# Reviewing a nanobody against bacterial shikimate kinase

The nanobody covers a mostly helical surface of bacterial shikimate kinase, where hydrophobic patches lie among charged side chains and loops. All structures here are predictions, and every outcome is computed from them rather than measured.

Target: MELAVSRNIFLTGFMGAGKSTVGRLLANLMNRPFVDLDEMIVQRENRTIADIFAAEGEKYFRDCETSVLNELYQQPVAIYATGGGIVVRDENRRTMKGIGSIVYLKTNWTTLKNRLRKSVDRPLVDPDAGWDHVKALLADRQTFYEDADIVVETDGCTPSQVAHKIASGLML

Starting nanobody: EVQLVESGGGQVETGGSLRLSCQASGSSYAPDFMAWFRQRPGKEREFVATIDYILNKPTYGSSVKGRFTISRDNAKSTVYLQMNSLKPEDTAVYYCYAEVRGLGSWGQGTQVTVSS

Predicted structure:
């Protein structure tokens, strides 16, 4: 039986879920390095992700994600924050499960909608009118995120509480 | 933070066409999704179209489906809204929206006026 603390941890989910904040706290709790996979891609490519998309396109960036994942078994055990799209490829989820645990930081629609409301000069009168299509778009992504070893509801929790829930769940 | 600049608005007769552009700049990351919203006179801002960069999937509001097409050009960091068969009720300020790493940004809007 292999303890989860001896393997990598991959944090997945929307950026509003606090992947980097939770990941740094979890890394400290477990005495492991924290790594942002998007930053690994930037360093390997010596260019920003926006520049990769502009010069090479989306498929190339997704190939970079897969390539980086396939090299991680050569690296020290770490806590990884992942980009939002890495879970779409089945092979990426299989690789992450093979060398670590996938932890989905689930953020409910209410929290995401509140971010959208705060970014306009005037609030929307009907909070669900027109946003149902964005909700459906985000829900389509959730089917890929739910293919995880642990799903953690983050709403109503501090980042520290989320990190402790992850550490506790992995030790069981 | 991403900056969004819309262009391509203007005045057109009923049945005509316009193409709106939204150019994104100032971010090291690609968007998670980009969208168009509009605000018709006396109405609240409403959804028009979105394109998911992760699933590469467009979605449309019911009032524009079949007439409007959202697309993207990664080389120009630009999203387009092709608006065909325009009607007077399409008269609005059209706003671009982008979500990048959990942070949303809006453009300043571009006016579209459809005359009878």
């Amino acid at each position: 039986m292999e303890l989860a603390v001896s393997r990598n941890i991959f944090l997945t989910g929307f950026m509003g879920a606090g992947k980097s904040t939770v990941g740094r706290l979890l890394a400290n709790l477990m005495n492991r390095p924290f790594v942002d996979l998007d930053e690994m891609i930037v360093q390997r490519e010596n260019r920003t992700i926006a520049d990769i998309f502009a010069a090479e396109g989306e498929k190339y960036f997704r190939d970079c994600e897969t390539s980086v994942l396939n090299e991680l078994y050569q690296q020290p055990v770490a806590i990884y924050a992942t980009g939002g799209g890495i879970v779409v490829r089945d092979e990426n989820r299989r690789t992450m499960k093979g060398i670590g645990s996938i932890v989905y930081l689930k953020t409910n629609w209410t929290t995401l909608k509140n971010r959208l409301r705060k970014s306009v000069d005037r609030p929307l009168v009907d909070p669900d009118a027109g946003w149902d299509h964005v909700k459906a778009l985000l829900a389509d992504r959730q089917t890929f995120y739910e293919d995880a070893d642990i799903v953690v509801e983050t709403d109503g929790c501090t980042p520290s509480q989320v990190a402790h829930k992850i550490a506790s769940g992995l030790m069981l | 933070e991403v900056q969004l600049v819309e262009s391509g608005g203007g005045q057109v007769e009923t049945g005509g066409s316009l193409r709106l552009s939204c150019q994104a700049s100032g971010s090291s990351y690609a968007p998670d999704f980009m969208a168009w919203f509009r605000q018709r006179p006396g109405k609240e801002r409403e959804f028009v179209a979105t394109i998911d960069y992760i699933l590469n999937k467009p979605t449309y509001g019911s009032s524009v489906k079949g007439r409007f097409t959202i697309s993207r050009d990664n080389a120009k960091s630009t999203v387009y809204l092709q608006m065909n068969s325009l009607k007077p009720e399409d008269t609005a300020v059209y706003y671009c929206y982008a979500e990048v790493r959990g942070l949303g940004s809006w453009g300043q809007g571009t006016q579209v006026t459809v005359s009878s």

Numbering runs sequentially along each chain, without an antibody scheme. Every change is in the nanobody, and each mutant is compared with the template, the best design so far.

## 1. Y29S and G104I

Y29 in CDR1 hydrogen-bonds to target E39 and rests on I49, while G104 in CDR3 grazes target S119. The mutant is predicted to bind much more weakly and is dropped. No reliable pose emerges, so neither the lost ring nor the added bulk can be singled out.

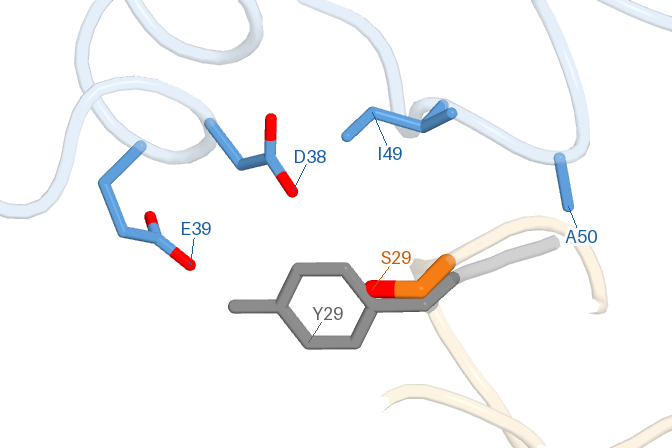
Y29S near target D38, E39, I49 and A50, with the old side chain gray, the new one orange and target residues blue. In every panel, a dashed line is a polar contact in that particular model; the text counts only contacts that most of the models share.

## 2. A30V

A30 in CDR1 lies against target F53. With valine, the nanobody is predicted to bind more tightly, and this becomes the template. V30 meets the same ring, probably covering more of it with its branched side chain.

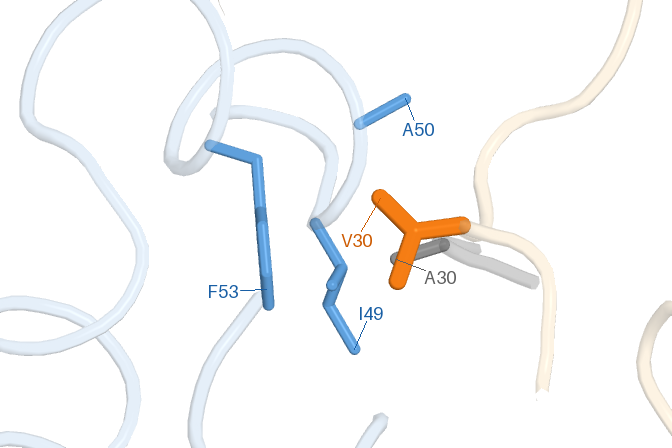
A30V beside target I49, A50 and F53.

## 3. S28Y and G104Q

S28 touches target T48 and forms backbone hydrogen bonds with I49 and A50. The G104 backbone bonds to target S119. The pair is predicted to bind more tightly and is carried forward. Y28 keeps the backbone bonds, reaches target V42 and hydrogen-bonds to E39, while Q104 leans on S119. Binder F33 and E99 also gain target M15, so the benefit has several possible sources.

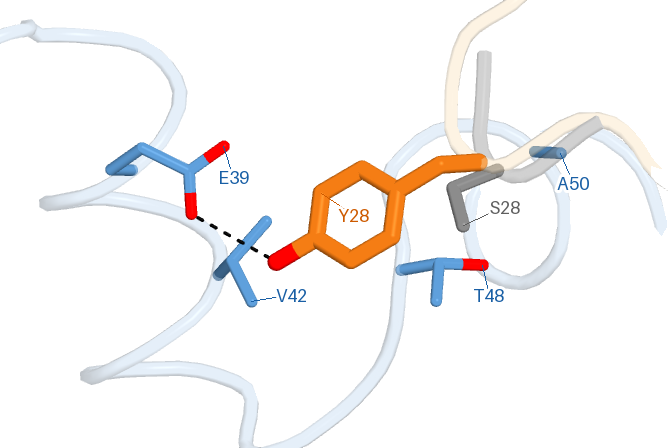
S28Y with target E39, V42, T48 and A50.

## 4. M34V and L103R

Neither M34 in CDR1 nor L103 in CDR3 touches the target consistently. The mutant is predicted to bind more tightly, and both changes join the template. The new residues also lack steady contacts, leaving the gain unexplained.

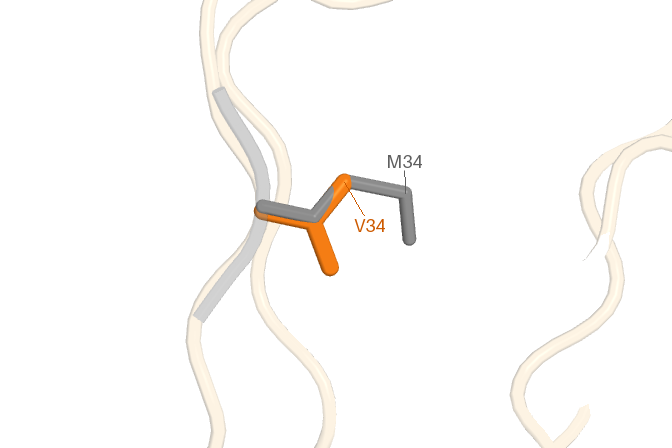
M34V, with no target residue near enough to draw.

## 5. Y28L and R101K

Y28 spans target E39, V42 and T48, and R101 in CDR3 forms salt bridges with target D36 and D38. This combination is predicted to bind more weakly and is set aside. L28 loses E39 and V42, whereas K101 keeps the bridges. Lysine may engage the carboxylates less well than arginine's broad guanidinium, but the changes are not separated.

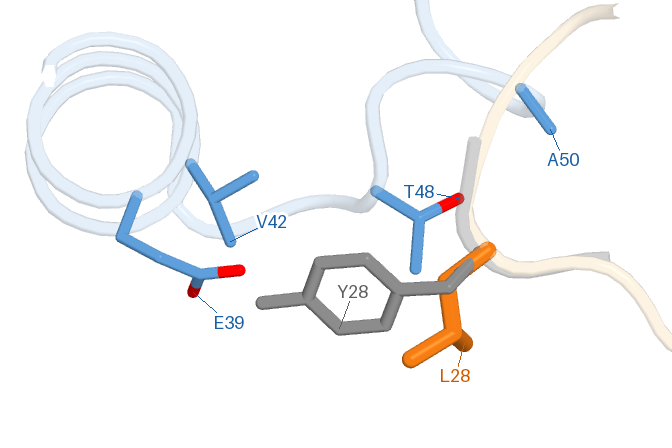
Y28L with target E39, V42, T48 and A50.

## 6. Y97N and E99M

In CDR3, Y97 brushes target L116, S119 and W131, while E99 touches target M15 and pairs with R115. The mutant is predicted to bind more tightly and becomes the template. N97 has no steady partner, and M99 nestles against target M15, L116 and W131. A flexible nonpolar chain plausibly suits this patch enough to offset the lost salt bridge, though Y97N may contribute. Binder D32 also gains a salt bridge with target R141.

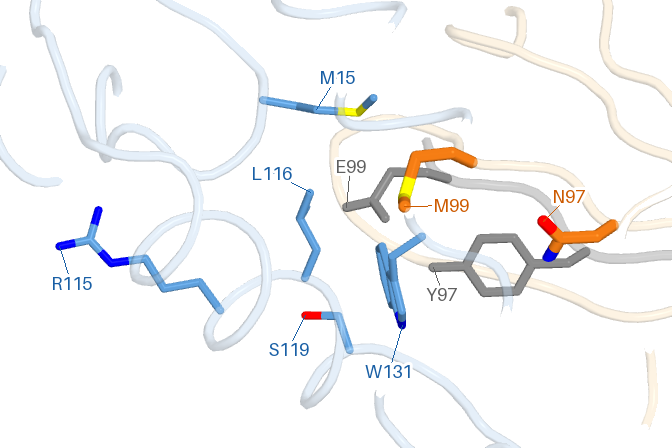
E99M and Y97N among target M15, R115, L116, S119 and W131.

## 7. R103K

R103 only skims target S119. Predicted binding is about the same with lysine, so the template stays. K103 is equally peripheral, suggesting little need for arginine's particular shape.

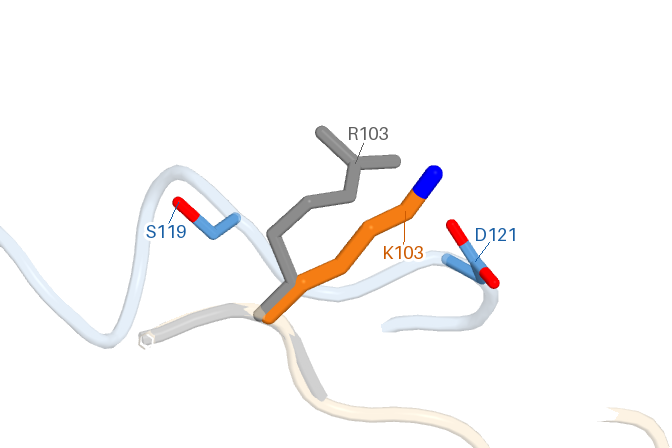
R103K near target S119 and D121.

## 8. T50S and D52G

In CDR2, T50 contacts target H133, and D52 lies on target L137 while forming a salt bridge with R141. The pair is predicted to bind far more weakly and is discarded. S50 retains H133, but G52 loses the bridge and hardly reaches L137. Binder L55 also leaves target R141. Removing the acid is the likelier cause, although it is not tested alone.

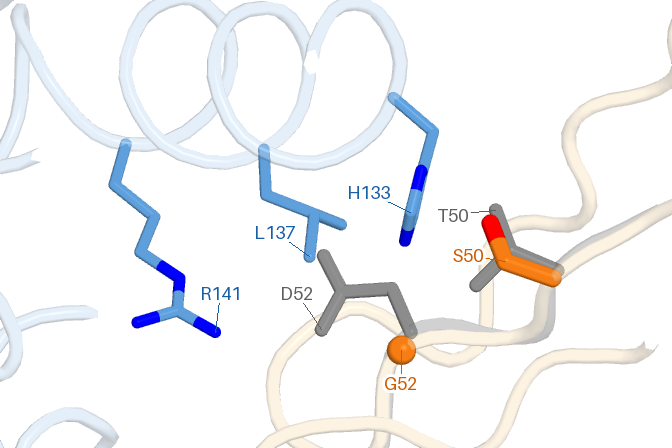
D52G and T50S with target H133, L137 and R141.

## 9. V30P and V34M

V30 sits against target I49 and F53, while V34 has no steady partner. The mutant is predicted to bind more weakly and is not kept. P30 touches the same residues and M34 remains out of contact. Proline might constrain CDR1 unfavorably, but the local contacts offer no explanation.

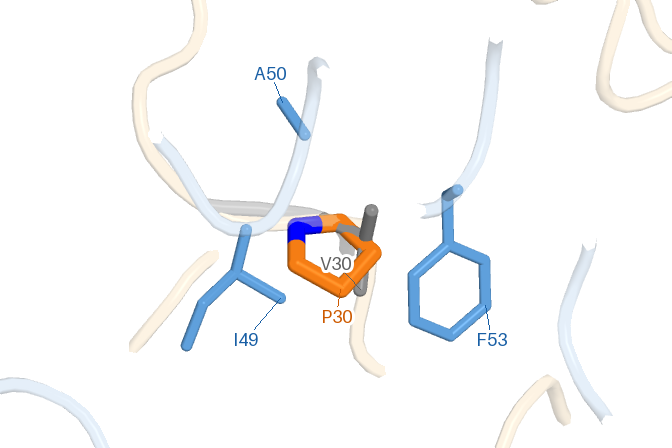
V30P beside target I49, A50 and F53.

## 10. Y28S and V34M

These reversions replace Y28, which reaches target E39 and V42, and the noncontacting V34. Predicted binding is essentially unchanged, and the template stands. S28 loses that reach but keeps target T48 and the backbone bonds to I49 and A50. The tyrosine's extra contacts seem dispensable here, and proline becomes the stronger suspect in mutant 9.

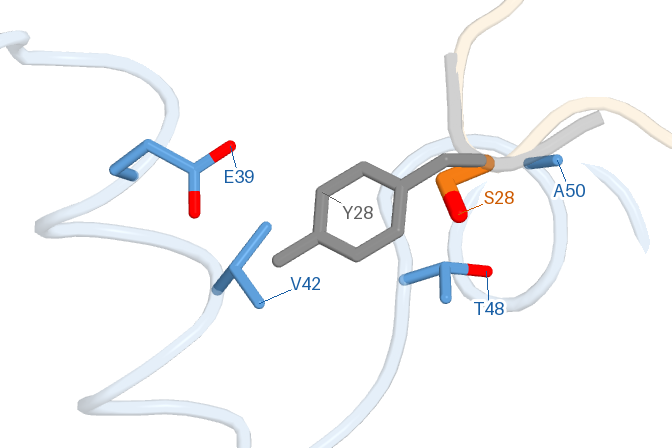
Y28S with target E39, V42, T48 and A50.

## 11. Y29I and F33W

Y29 engages target E39 and I49, while F33 in CDR1 fits among target M15, H133, V134 and L137. Together the changes are predicted to make the nanobody bind much more weakly, and neither is kept. I29 merely grazes target A50, W33 loses M15, and binder Y28 leaves E39 and V42. Losing the tyrosine, enlarging the ring, or both may unsettle the loop.

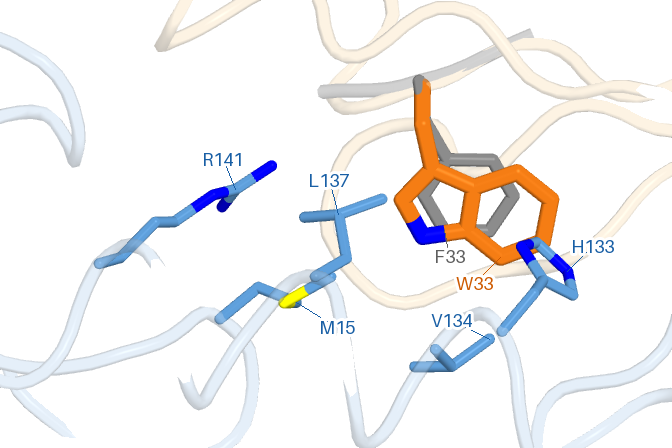
F33W among target M15, H133, V134, L137 and R141.

## 12. F33P

This change replaces only the ring that contacts target M15, H133, V134 and L137. The mutant is predicted to bind far more weakly and is dropped. P33 retains just L137. Proline probably leaves this largely hydrophobic site underfilled and may also distort the backbone.

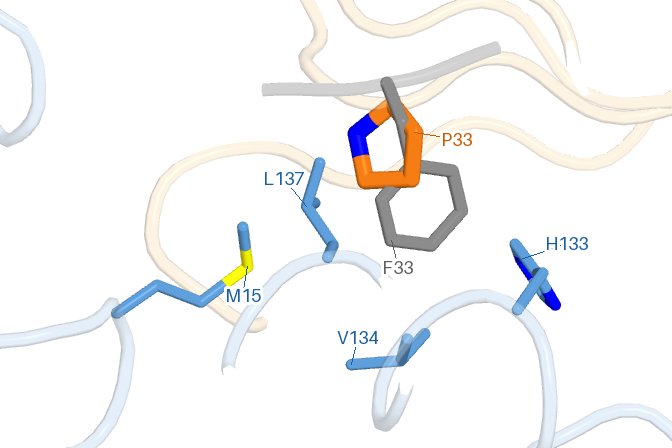
F33P with target M15, H133, V134 and L137.

## 13. Y28I

Y28 contacts target E39, V42 and T48. Isoleucine leaves predicted binding about level, and the template keeps tyrosine. I28 loses E39 and V42 but preserves T48 and the backbone bonds. This position appears to work mainly through its backbone, which shifts suspicion in mutant 5 toward R101K.

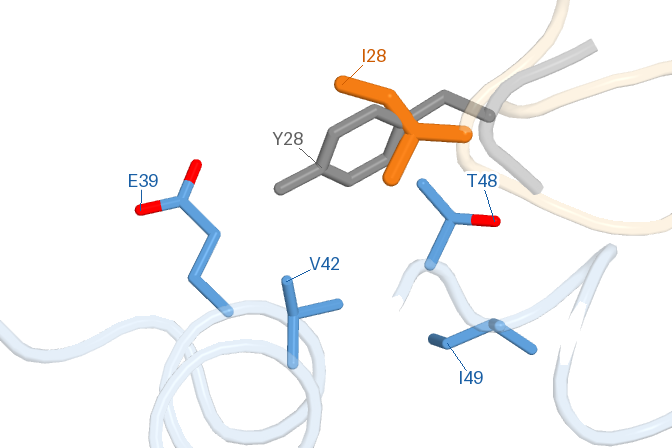
Y28I near target E39, V42, T48 and I49.

## 14. Y28F and R101N

Y28 hydrogen-bonds to target E39, and R101 bridges to target D36 and D38. The mutant is predicted to bind more weakly and is set aside. F28 keeps V42 and T48 but loses E39, as does binder Y29. N101 makes no steady contact. Given the tolerance at position 28, replacing arginine with a short, neutral residue is the likelier cost.

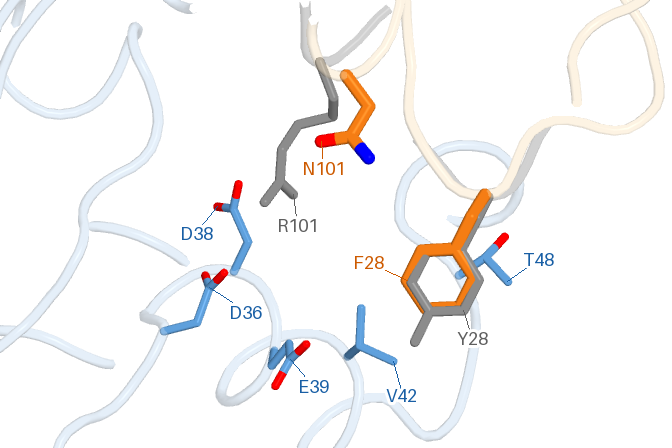
Y28F and R101N with target D36, D38, E39, V42 and T48.

## 15. G102T and Q104T

G102 in CDR3 lightly touches target M15 and L116, and Q104 rests on target W131. The pair is predicted to bind about as tightly as the template, which stays. T102 packs against M15 and L116 and makes a backbone hydrogen bond to target S119. T104 trades W131 for V120. Gains and losses may cancel.

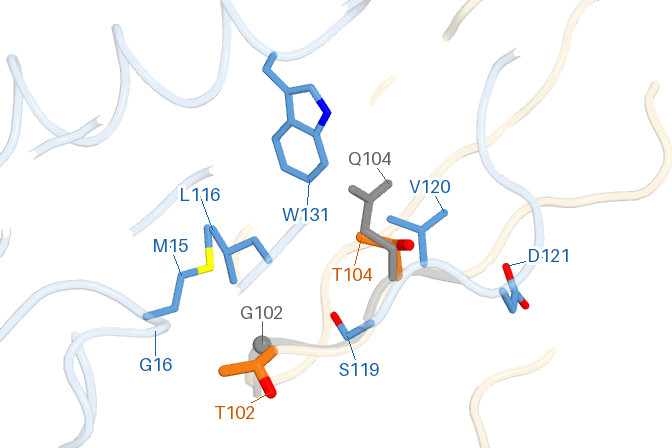
Q104T and G102T among target M15, G16, L116, S119, V120, D121 and W131.

## 16. R103Q

R103 has only a glancing contact with target S119. Glutamine makes no appreciable difference to predicted binding and is not adopted. Q103 has no steady partner, so positive charge seems unnecessary here. Binder M99 also loses target L116 and W131 without a net penalty, a caution against crediting those contacts alone for mutant 6.

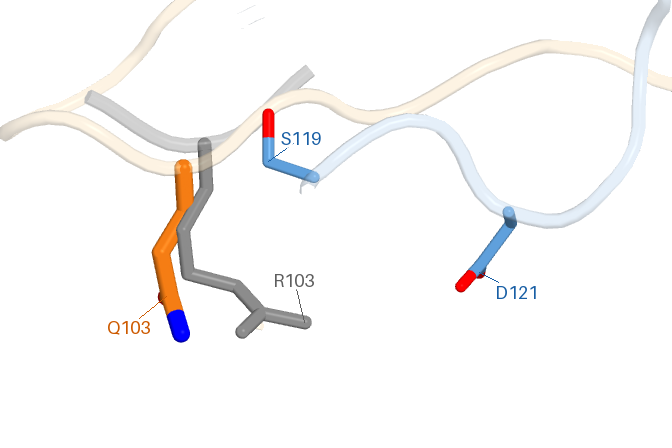
R103Q near target S119 and D121.

## 17. Y53R and Q104N

Y53 in CDR2 just reaches target E58 and R62, while Q104 contacts target W131. This mutant is predicted to bind much more weakly and is discarded. Binder R53 lies on target F53 but brings its positive charge near R62. N104 keeps W131 and adds V120. Repulsion is the more plausible cause, though it is not isolated, and binder L55 again loses target R141.

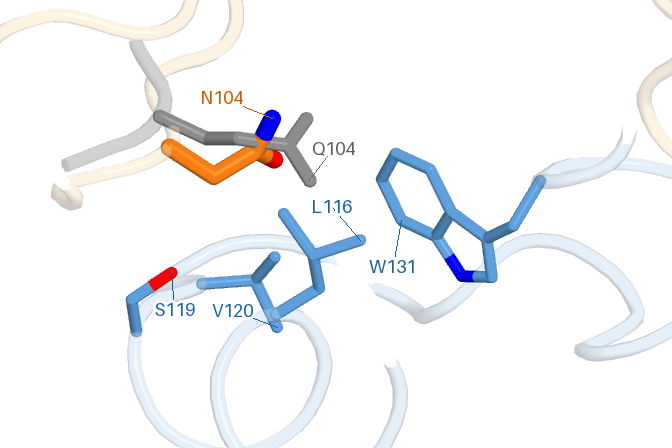
Q104N with target L116, S119, V120 and W131.

## 18. Y28S and V30A

Y28 reaches target E39 and V42, and V30 touches target I49 and F53. Reverting both gives similar predicted binding, so the template is retained. S28 keeps its backbone bonds and T48, while A30 keeps only F53. Valine's earlier advantage may depend on the surrounding sequence.

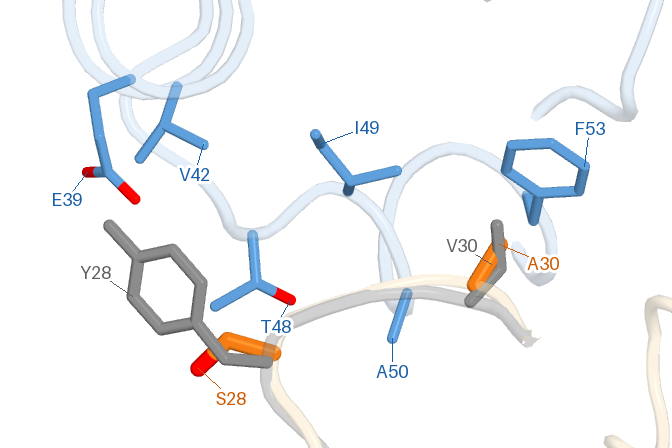
Y28S and V30A with target E39, V42, T48, I49, A50 and F53.

## The resulting design

The best design is mutant 6, carrying S28Y, A30V, M34V, Y97N, E99M, L103R and G104Q. It is predicted to bind much more tightly than the starting nanobody, with a confidently modelled interface.

Final nanobody: EVQLVESGGGQVETGGSLRLSCQASGSYYVPDFVAWFRQRPGKEREFVATIDYILNKPTYGSSVKGRFTISRDNAKSTVYLQMNSLKPEDTAVYYCNAMVRGRQSWGQGTQVTVSS

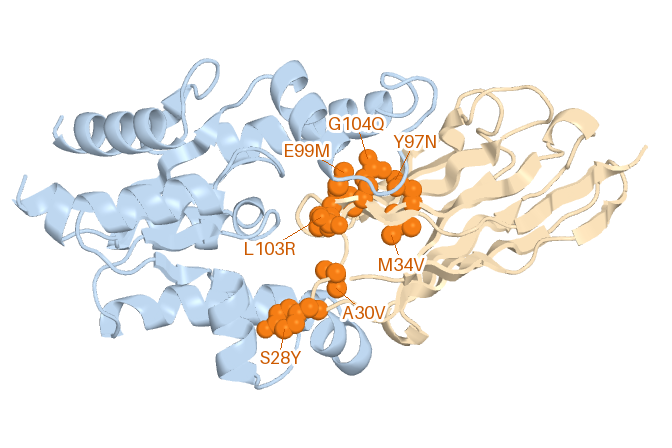
The final complex, with the target pale blue, the binder pale orange and side chains that differ from the start as orange spheres.

## What this target wants

The predictions favor phenylalanine at binder position 33, against target M15, H133, V134 and L137. They also favor an acid at 52 facing target R141, arginine at 101 facing target D36 and D38, and tyrosine at 29 by target E39 and I49, although those preferences rest on paired changes. Methionine at 99, alongside N97, suits the nonpolar patch around target M15.

Position 28 supplies backbone bonds to target I49 and A50 and accepts varied side chains. Position 30 suits a small hydrophobic residue against target F53, while 102 to 104 allow some polar substitutions. Binder D32, I54, L55, K57 and R72 also support the modelled interface but are never varied.

The predictions argue most directly against proline at 33. More tentatively, they disfavor proline at 30, positive charge at 53 near target R62, and replacing Y29, D52 or R101.